The target is a tail assembly chaperone from Rothia, or possibly one domain of it. The site is mostly helical, with hydrophobic side chains bordered by acidic and other polar residues.

Target sequence: MSEKNYAFTRTSDKKAAGGAPVVKVKLRGKTWQVDPAALDDAELMEQLLAIDEGNPKGMFSAVESLLGAEAKQDVFETLRDPETGRVPMTLFTGFFTDMMNALNPNS

The binder is a 116-residue nanobody that starts as: QLQLVESGGGLVQAGGSLRLSCTASGSALYMGWFRQGPGKEREFVAYISSYGGSTYYADSVKGRFTISRDNAKNTLYLQMNSLKSEDTAVYYCAALSFTEPVRLVWGKGTRVTVSS

Backbone model:
Amino acid sequence: MSEKNYAFTRTSDKKAAGGAPVVKVKLRGKTWQVDPAALDDAELMEQLLAIDEGNPKGMFSAVESLLGAEAKQDVFETLRDPETGRVPMTLFTGFFTDMMNALNPNS
Amino acid sequence: QLQLVESGGGLVQAGGSLRLSCTASGSALYMGWFRQGPGKEREFVAYISSYGGSTYYADSVKGRFTISRDNAKNTLYLQMNSLKSEDTAVYYCAALSFTEPVRLVWGKGTRVTVSS
């Protein structure tokens, strides 16, 4: 799969009474468990709006809020260039936008 | 490209009501309304998220305006009640588009004039 080609599965599991729905998103050859309720957060929304103004902090905050801190580290390792040891910003930005678009309700 | 088209603006007497619509060419996670009054900067009015349906309003419109969306129709609404002369503005629909780069996409606007 190319970096810009993704597949996703939307699951609204009724696992247990009171459990929050978890969306599974397939990106970069892995399946990520996403908590879309994290988007209902005014502080995150402010950071996301600031991306358009040139402050990229909201991209990192969204990945952590939606996936959790351990999974965010797994994202970095998945994207890390083994030759340089760095995580290219273009790959991280692409992962972020693909993740957010997979969460669109009509996508 | 995500495109947004507003409608429903017009002339209305103070105390009256008006409903604005914004039709999007595709889905967006966050959609909202902004407005620009004569001689003023564009200001936030209201937004709604696609998950949970959480809404947020500027203080100047709380209790008078209601934002809603119909995800099946990709349409955002703003119900404006108890209109005041200070609500006179061009009203813009906006949505946060997750492209490379991420950006806020704007409609052309629809004019609302509140006469006393």

Every statement about binding here comes from a computed assessment of a modelled structure, with nothing measured. Residues are numbered sequentially along each chain, without an antibody scheme. Mutations are always in the binder, and each mutant is built on and compared with the template, the best design so far.

## F98→N

Problem: Binder F98 rests against target F96 and M100, and its backbone hydrogen-bonds to target N101. How does F98→N affect complex formation?

Solution: Complex formation is predicted to be disfavoured, so the template stays. No reliable binding pose emerges. Small, polar asparagine is probably a poor substitute for a ring on this hydrophobic patch.

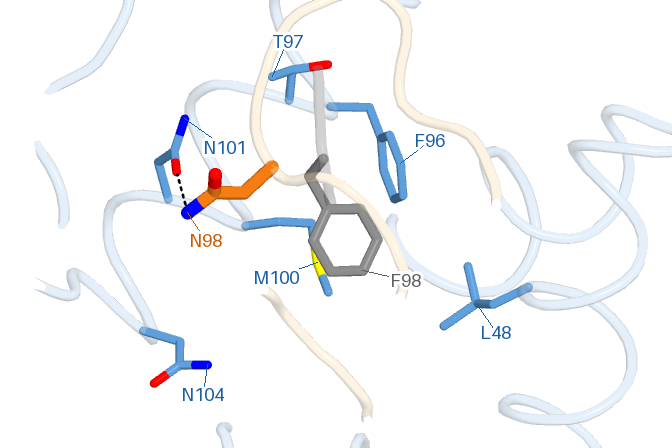
F98→N near target F96, M100 and N101, with the old side chain in gray, the new one in orange and target residues in blue. In every panel, a dashed line is a polar contact in that particular model; the discussion ignores those that don't recur across predictions.

## F98→L

Problem: Suppose we introduce F98→L, replacing the same ring beside target F96 and M100. What happens to binding?

Solution: Predicted binding decreases, and F98 stays. The pose is again uncertain, which suggests that hydrophobicity alone is insufficient and that the ring's size or flat shape matters.

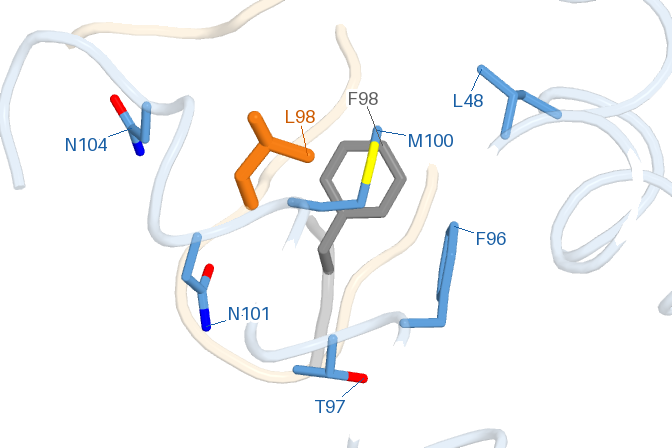
F98→L beside target F96, M100 and N101.

## S50→G/E100→N/V102→G

Problem: Binder S50 touches target P105, binder E100 hydrogen-bonds to target T97, and binder V102 sits against target I51 and F96. What's the verdict on S50→G/E100→N/V102→G?

Solution: Neutral, with predicted binding about the same and the template unchanged. Binder G50 and N100 make no lasting contact, but the pose shifts and G102 forms a backbone-to-backbone hydrogen bond with target D52. New contacts may offset the lost ones.

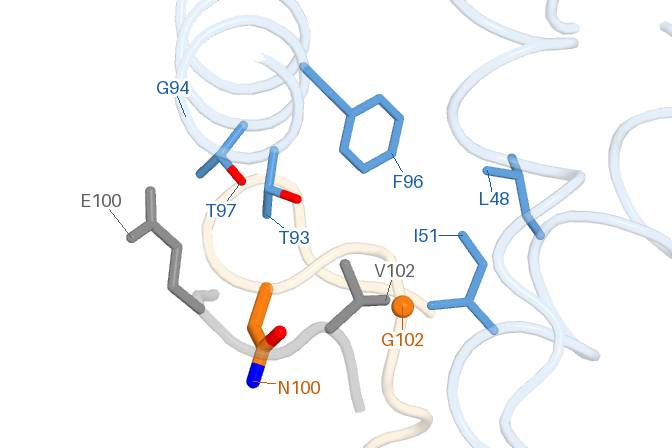
V102→G and E100→N near target I51, F96 and T97.

## L104→K

Problem: Binder L104 hydrogen-bonds through its backbone to target D52. Does L104→K cost us anything in binding?

Solution: No, predicted binding holds, and we keep the template. In a shifted pose, lysine retains that bond and leans on target L49. It forms no salt bridge with the nearby acids, perhaps explaining why its charge adds little.

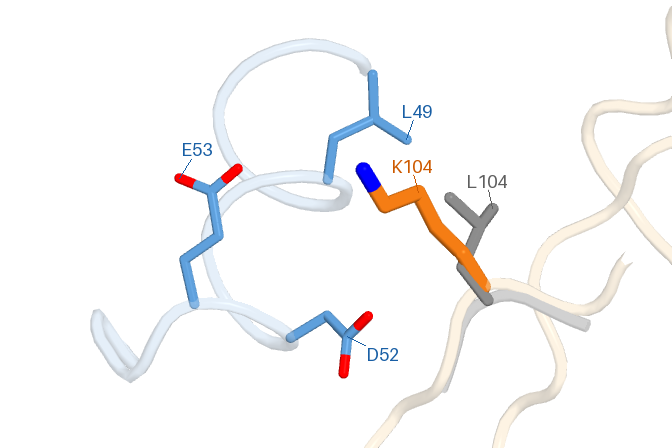
L104→K beside target L49, D52 and E53.

## Y30→F/Y51→L

Problem: Binder Y30 touches target M45 and L48 and hydrogen-bonds to the backbone of target L39. Binder Y51 covers target P36, L39 and L103, bonding to the last one's backbone. How does Y30→F/Y51→L affect complex formation?

Solution: Complex formation is predicted to be disfavoured, and the mutant is dropped. It has no dependable pose. Both mutations remove a hydrogen-bonding hydroxyl, a plausible cost, but neither can be blamed individually.

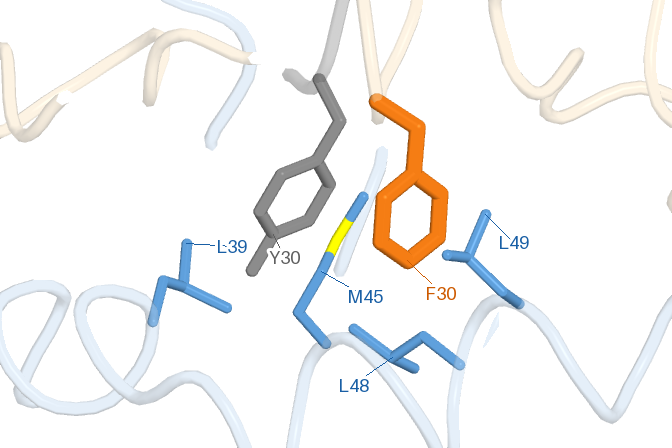
Y30→F laid onto the template's pose, near target L39, M45 and L48.

## L29→H

Problem: Binder L29 nestles among target L39, M100, L103 and N104, with a backbone hydrogen bond to N104. If we introduce L29→H, what happens to binding?

Solution: Predicted binding stays put, as does the template. Histidine touches target M100 and L103 and hydrogen-bonds to the M100 backbone. The pose shifts, with gains and losses elsewhere that may cancel.

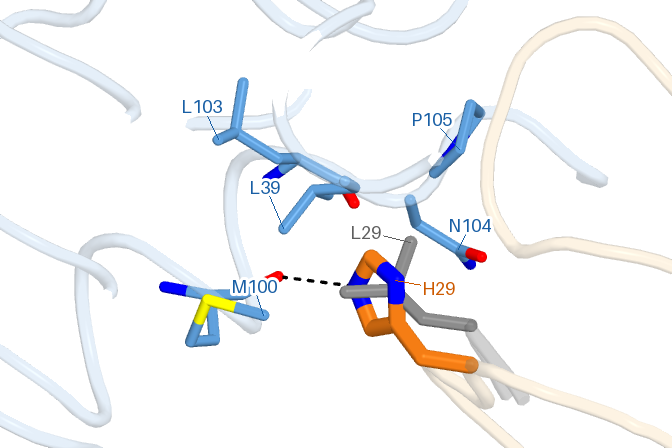
L29→H among target L39, M100, L103 and N104.

## Y51→D/F98→Y

Problem: Binder Y51 lies against target P36, L39 and L103, and binder F98 against target F96 and M100. What's the verdict on Y51→D/F98→Y?

Solution: Unfavourable, with weaker predicted binding, so neither is kept. No convincing pose is found. A carboxylate or a hydroxyl can be costly to bury against hydrophobic residues, so either mutation could be responsible.

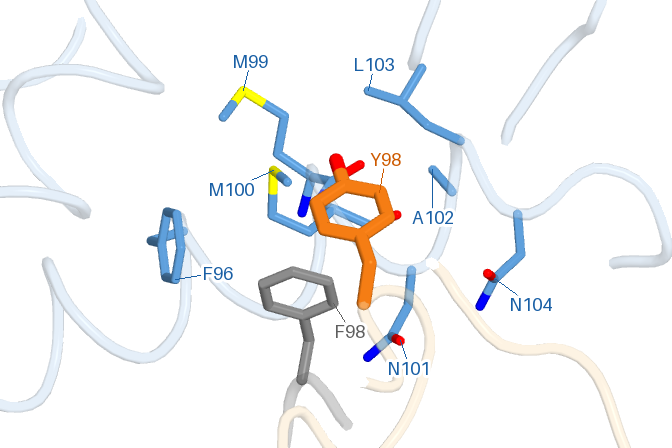
F98→Y laid onto the template's pose, near target F96, M100 and N104.

## L29→Y

Problem: Does L29→Y, replacing the leucine that touches target L39, M100, L103 and N104, cost us anything?

Solution: No cost is predicted, but no gain either, so L29 remains. Tyrosine still meets target L39 and M100 and hydrogen-bonds to the backbones of M100 and N104. This template seems to have room for a ring here.

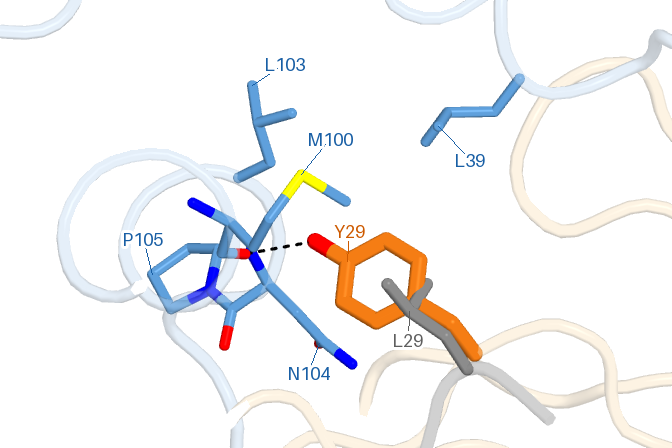
L29→Y beside target L39, M100 and N104.

## S49→T/R103→K

Problem: Binder S49 has no consistent target contact, and binder R103 only grazes target D52. How does S49→T/R103→K affect complex formation?

Solution: Complex formation is predicted to be favoured, and this becomes the template. Binder T49 brushes target D40, binder K103 still grazes target D52, and binder Y56 gains a hydrogen bond to D40. That indirect gain may explain the improvement, though neither mutation is tested alone.

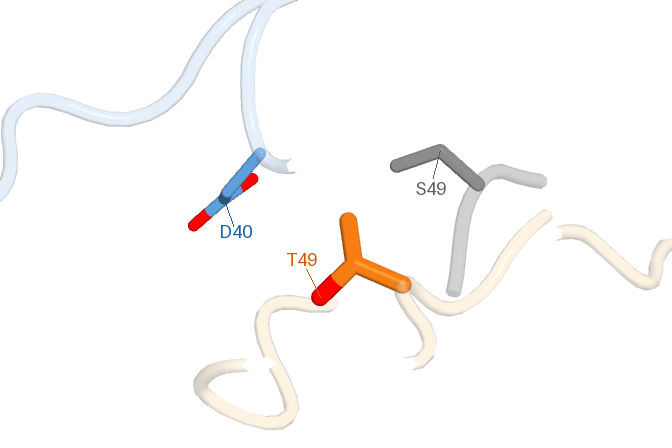
S49→T beside target D40.

## L104→R

Problem: Binder L104 now touches target L49 while keeping its backbone bond to target D52. What happens to binding with L104→R?

Solution: Predicted binding stays about level, so the template stands. Arginine keeps the backbone bond without forming a salt bridge. The pose shifts, bringing binder L96 onto target L49 but drawing binder L29 off target L39, M100 and L103, apparently an even trade overall.

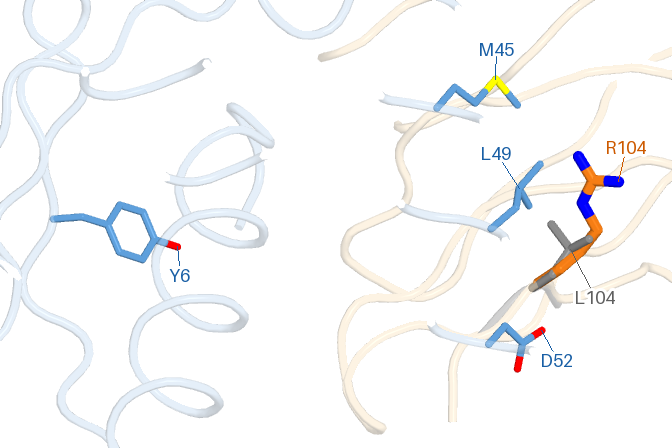
L104→R near target Y6, L49 and D52.

## T99→S

Problem: Binder T99 makes no lasting contact with the target. What's the verdict on T99→S?

Solution: Favourable: predicted binding improves, and S99 joins the template. Serine only skims target T97, so the contacts do not explain the gain.

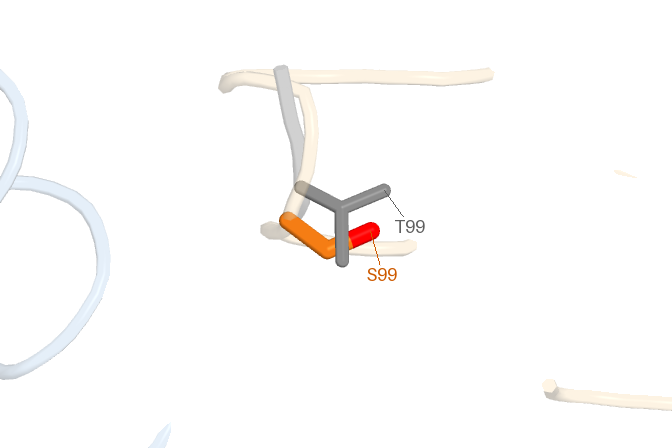
T99→S, with no target residue close enough to be drawn.

## V102→L/L104→R

Problem: Binder V102 meets target I51 and F96, while binder L104 touches target L49 and bonds to D52. Does V102→L/L104→R cost us anything?

Solution: Yes, predicted binding falls sharply, and the template stays. Binder L102 keeps valine's partners, but R104 forms a salt bridge with target E3 in a shifted pose. Binder Y30, S54 and L96 lose packing against target L39, D40 and M45, respectively. The rearrangement may sacrifice more than the salt bridge returns.

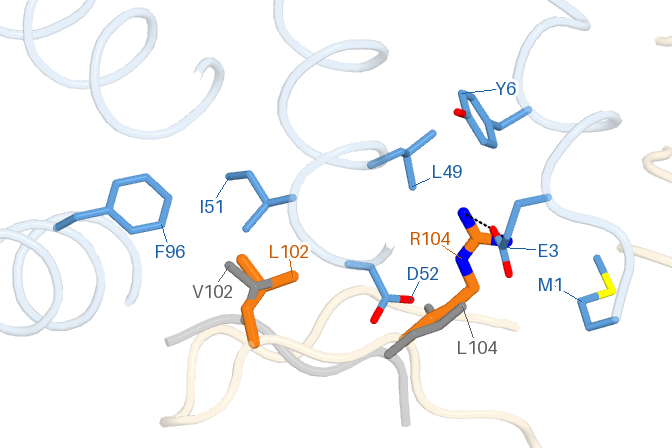
V102→L/L104→R with target E3, L49, I51, D52 and F96.

## Y51→I/V102→L

Problem: Binder Y51 contacts target P36, L39 and L103, and binder V102 contacts target I51 and F96. How does Y51→I/V102→L affect complex formation?

Solution: Complex formation is predicted to be strongly disfavoured, and the mutant is set aside. Without a trustworthy pose, contacts cannot explain why. This template may not tolerate reshaping both patches together.

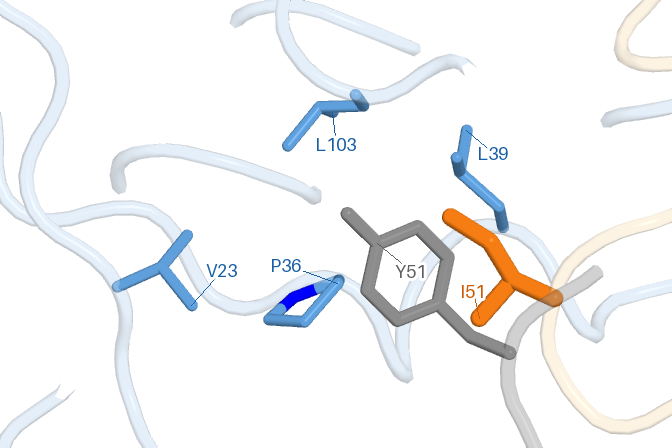
Y51→I near target P36, L39 and L103.

## L29→I/V102→L/L104→R

Problem: Binder L29 touches target L39, M100, L103 and N104. Binder V102 meets target I51 and F96, and binder L104 meets target L49 and D52. Suppose we introduce L29→I/V102→L/L104→R. What happens to binding?

Solution: Predicted binding increases greatly, and all three enter the template. The pose shifts, with binder I29 against target L39 and M100. Binder L102 fits among target I51, M59, T93 and F96, while binder R104 forms salt bridges with target D52 and E53 and hydrogen-bonds to the backbone of target L49.

Only L29→I separates this mutant from V102→L/L104→R, which fares so poorly, so isoleucine is decisive in this combination. Its branch near the backbone may favour a pose that suits the other two side chains.

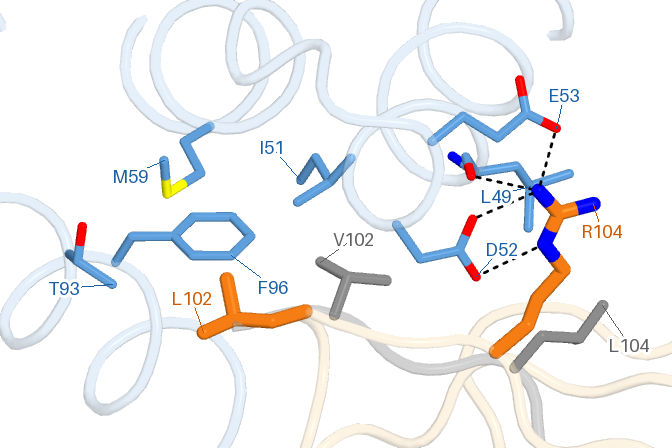
V102→L and L104→R among target I51, D52, E53, M59, T93 and F96.

## Y51→I/S97→E/E100→N

Problem: Binder Y51 now touches only target P36 and L39, while binder S97 and E100 have no stable partners. What's the verdict on Y51→I/S97→E/E100→N?

Solution: Neutral. Predicted binding is essentially unchanged, and the template stays. Binder I51 retains contact with target P36, and binder E97 and N100 remain unengaged. Tyrosine may be easier to replace now that it no longer reaches target L103.

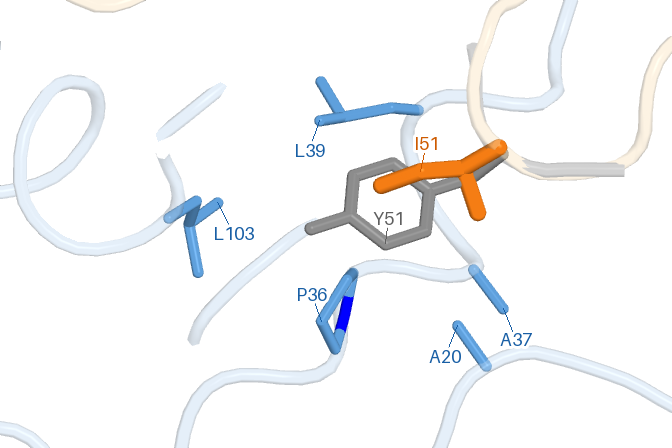
Y51→I near target P36, A37 and L39.

## S50→V/Y51→I

Problem: Binder S50 now has no regular target contact, and binder Y51 lies on target P36 and L39. Does S50→V/Y51→I cost us anything?

Solution: No, it gains predicted binding and becomes the template. Binder I51 touches target P36, binder V50 finds no steady partner, and binder F98 newly reaches target L39. The pair may help that ring settle, but neither mutation can take sole credit.

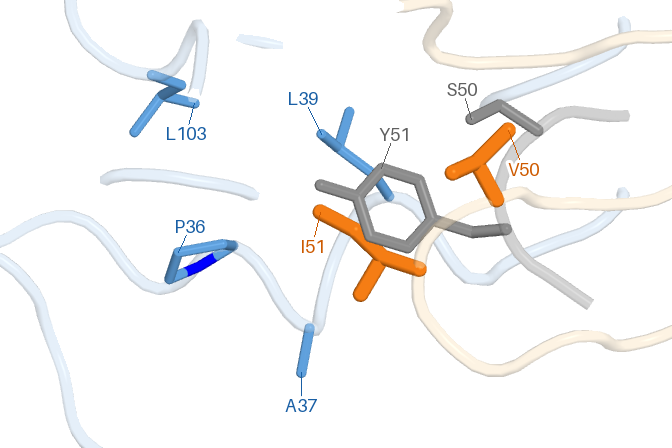
S50→V/Y51→I near target P36, L39 and L103.

## I29→L/P101→A

Problem: Binder I29 sits against target L39 and M100, and binder P101 against target F96, T97 and M100. How does I29→L/P101→A affect complex formation?

Solution: Complex formation is predicted to be strongly disfavoured, so the template stands. No reliable pose remains. Leucine restores the binder's L29, L102 and R104 combination that fares badly above, while alanine removes proline's rigidity and some of its surface. Either could contribute.

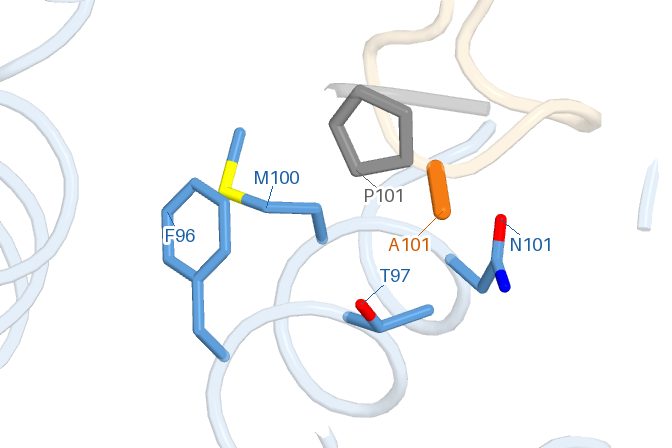
P101→A beside target F96, T97 and M100.

## The final design

The best design is the template made by S50→V/Y51→I. It carries L29→I/S49→T/S50→V/Y51→I/T99→S/V102→L/R103→K/L104→R, has a confidently modelled interface and is predicted to bind far better than the start.

Final sequence: QLQLVESGGGLVQAGGSLRLSCTASGSAIYMGWFRQGPGKEREFVAYITVIGGSTYYADSVKGRFTISRDNAKNTLYLQMNSLKSEDTAVYYCAALSFSEPLKRVWGKGTRVTVSS

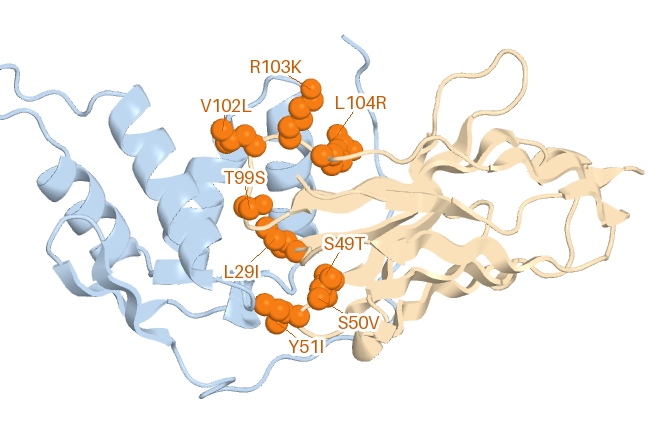
The final complex, with the target in pale blue, the binder in pale orange and side chains that differ from the start as orange spheres.

## What this target wants

The predictions favour a closely fitted hydrophobic centre. Binder I29 and F98 share target L39 and M100, binder P101 lies on target F96, T97 and M100, and binder L102 reaches target I51, M59, T93 and F96. Binder Y30, Y47 and L96 cover the patch formed by target M45, L48 and L49, though their individual importance is untested.

Around that centre, they favour partners for the target's acids: hydroxyls at binder 49 and 54 for target D40, and arginine at binder 104 for target D52 and E53. They also prefer serine at binder 99 and, in the later template, valine and isoleucine at 50 and 51.

The predictions argue against replacing binder F98 with asparagine or leucine, and against the pairs Y30→F/Y51→L, Y51→D/F98→Y and I29→L/P101→A. Above all, they favour keeping binder I29, L102 and R104 together: arginine alone adds no predicted binding, and every mutant pairing L102 with L29 fares far worse than its template.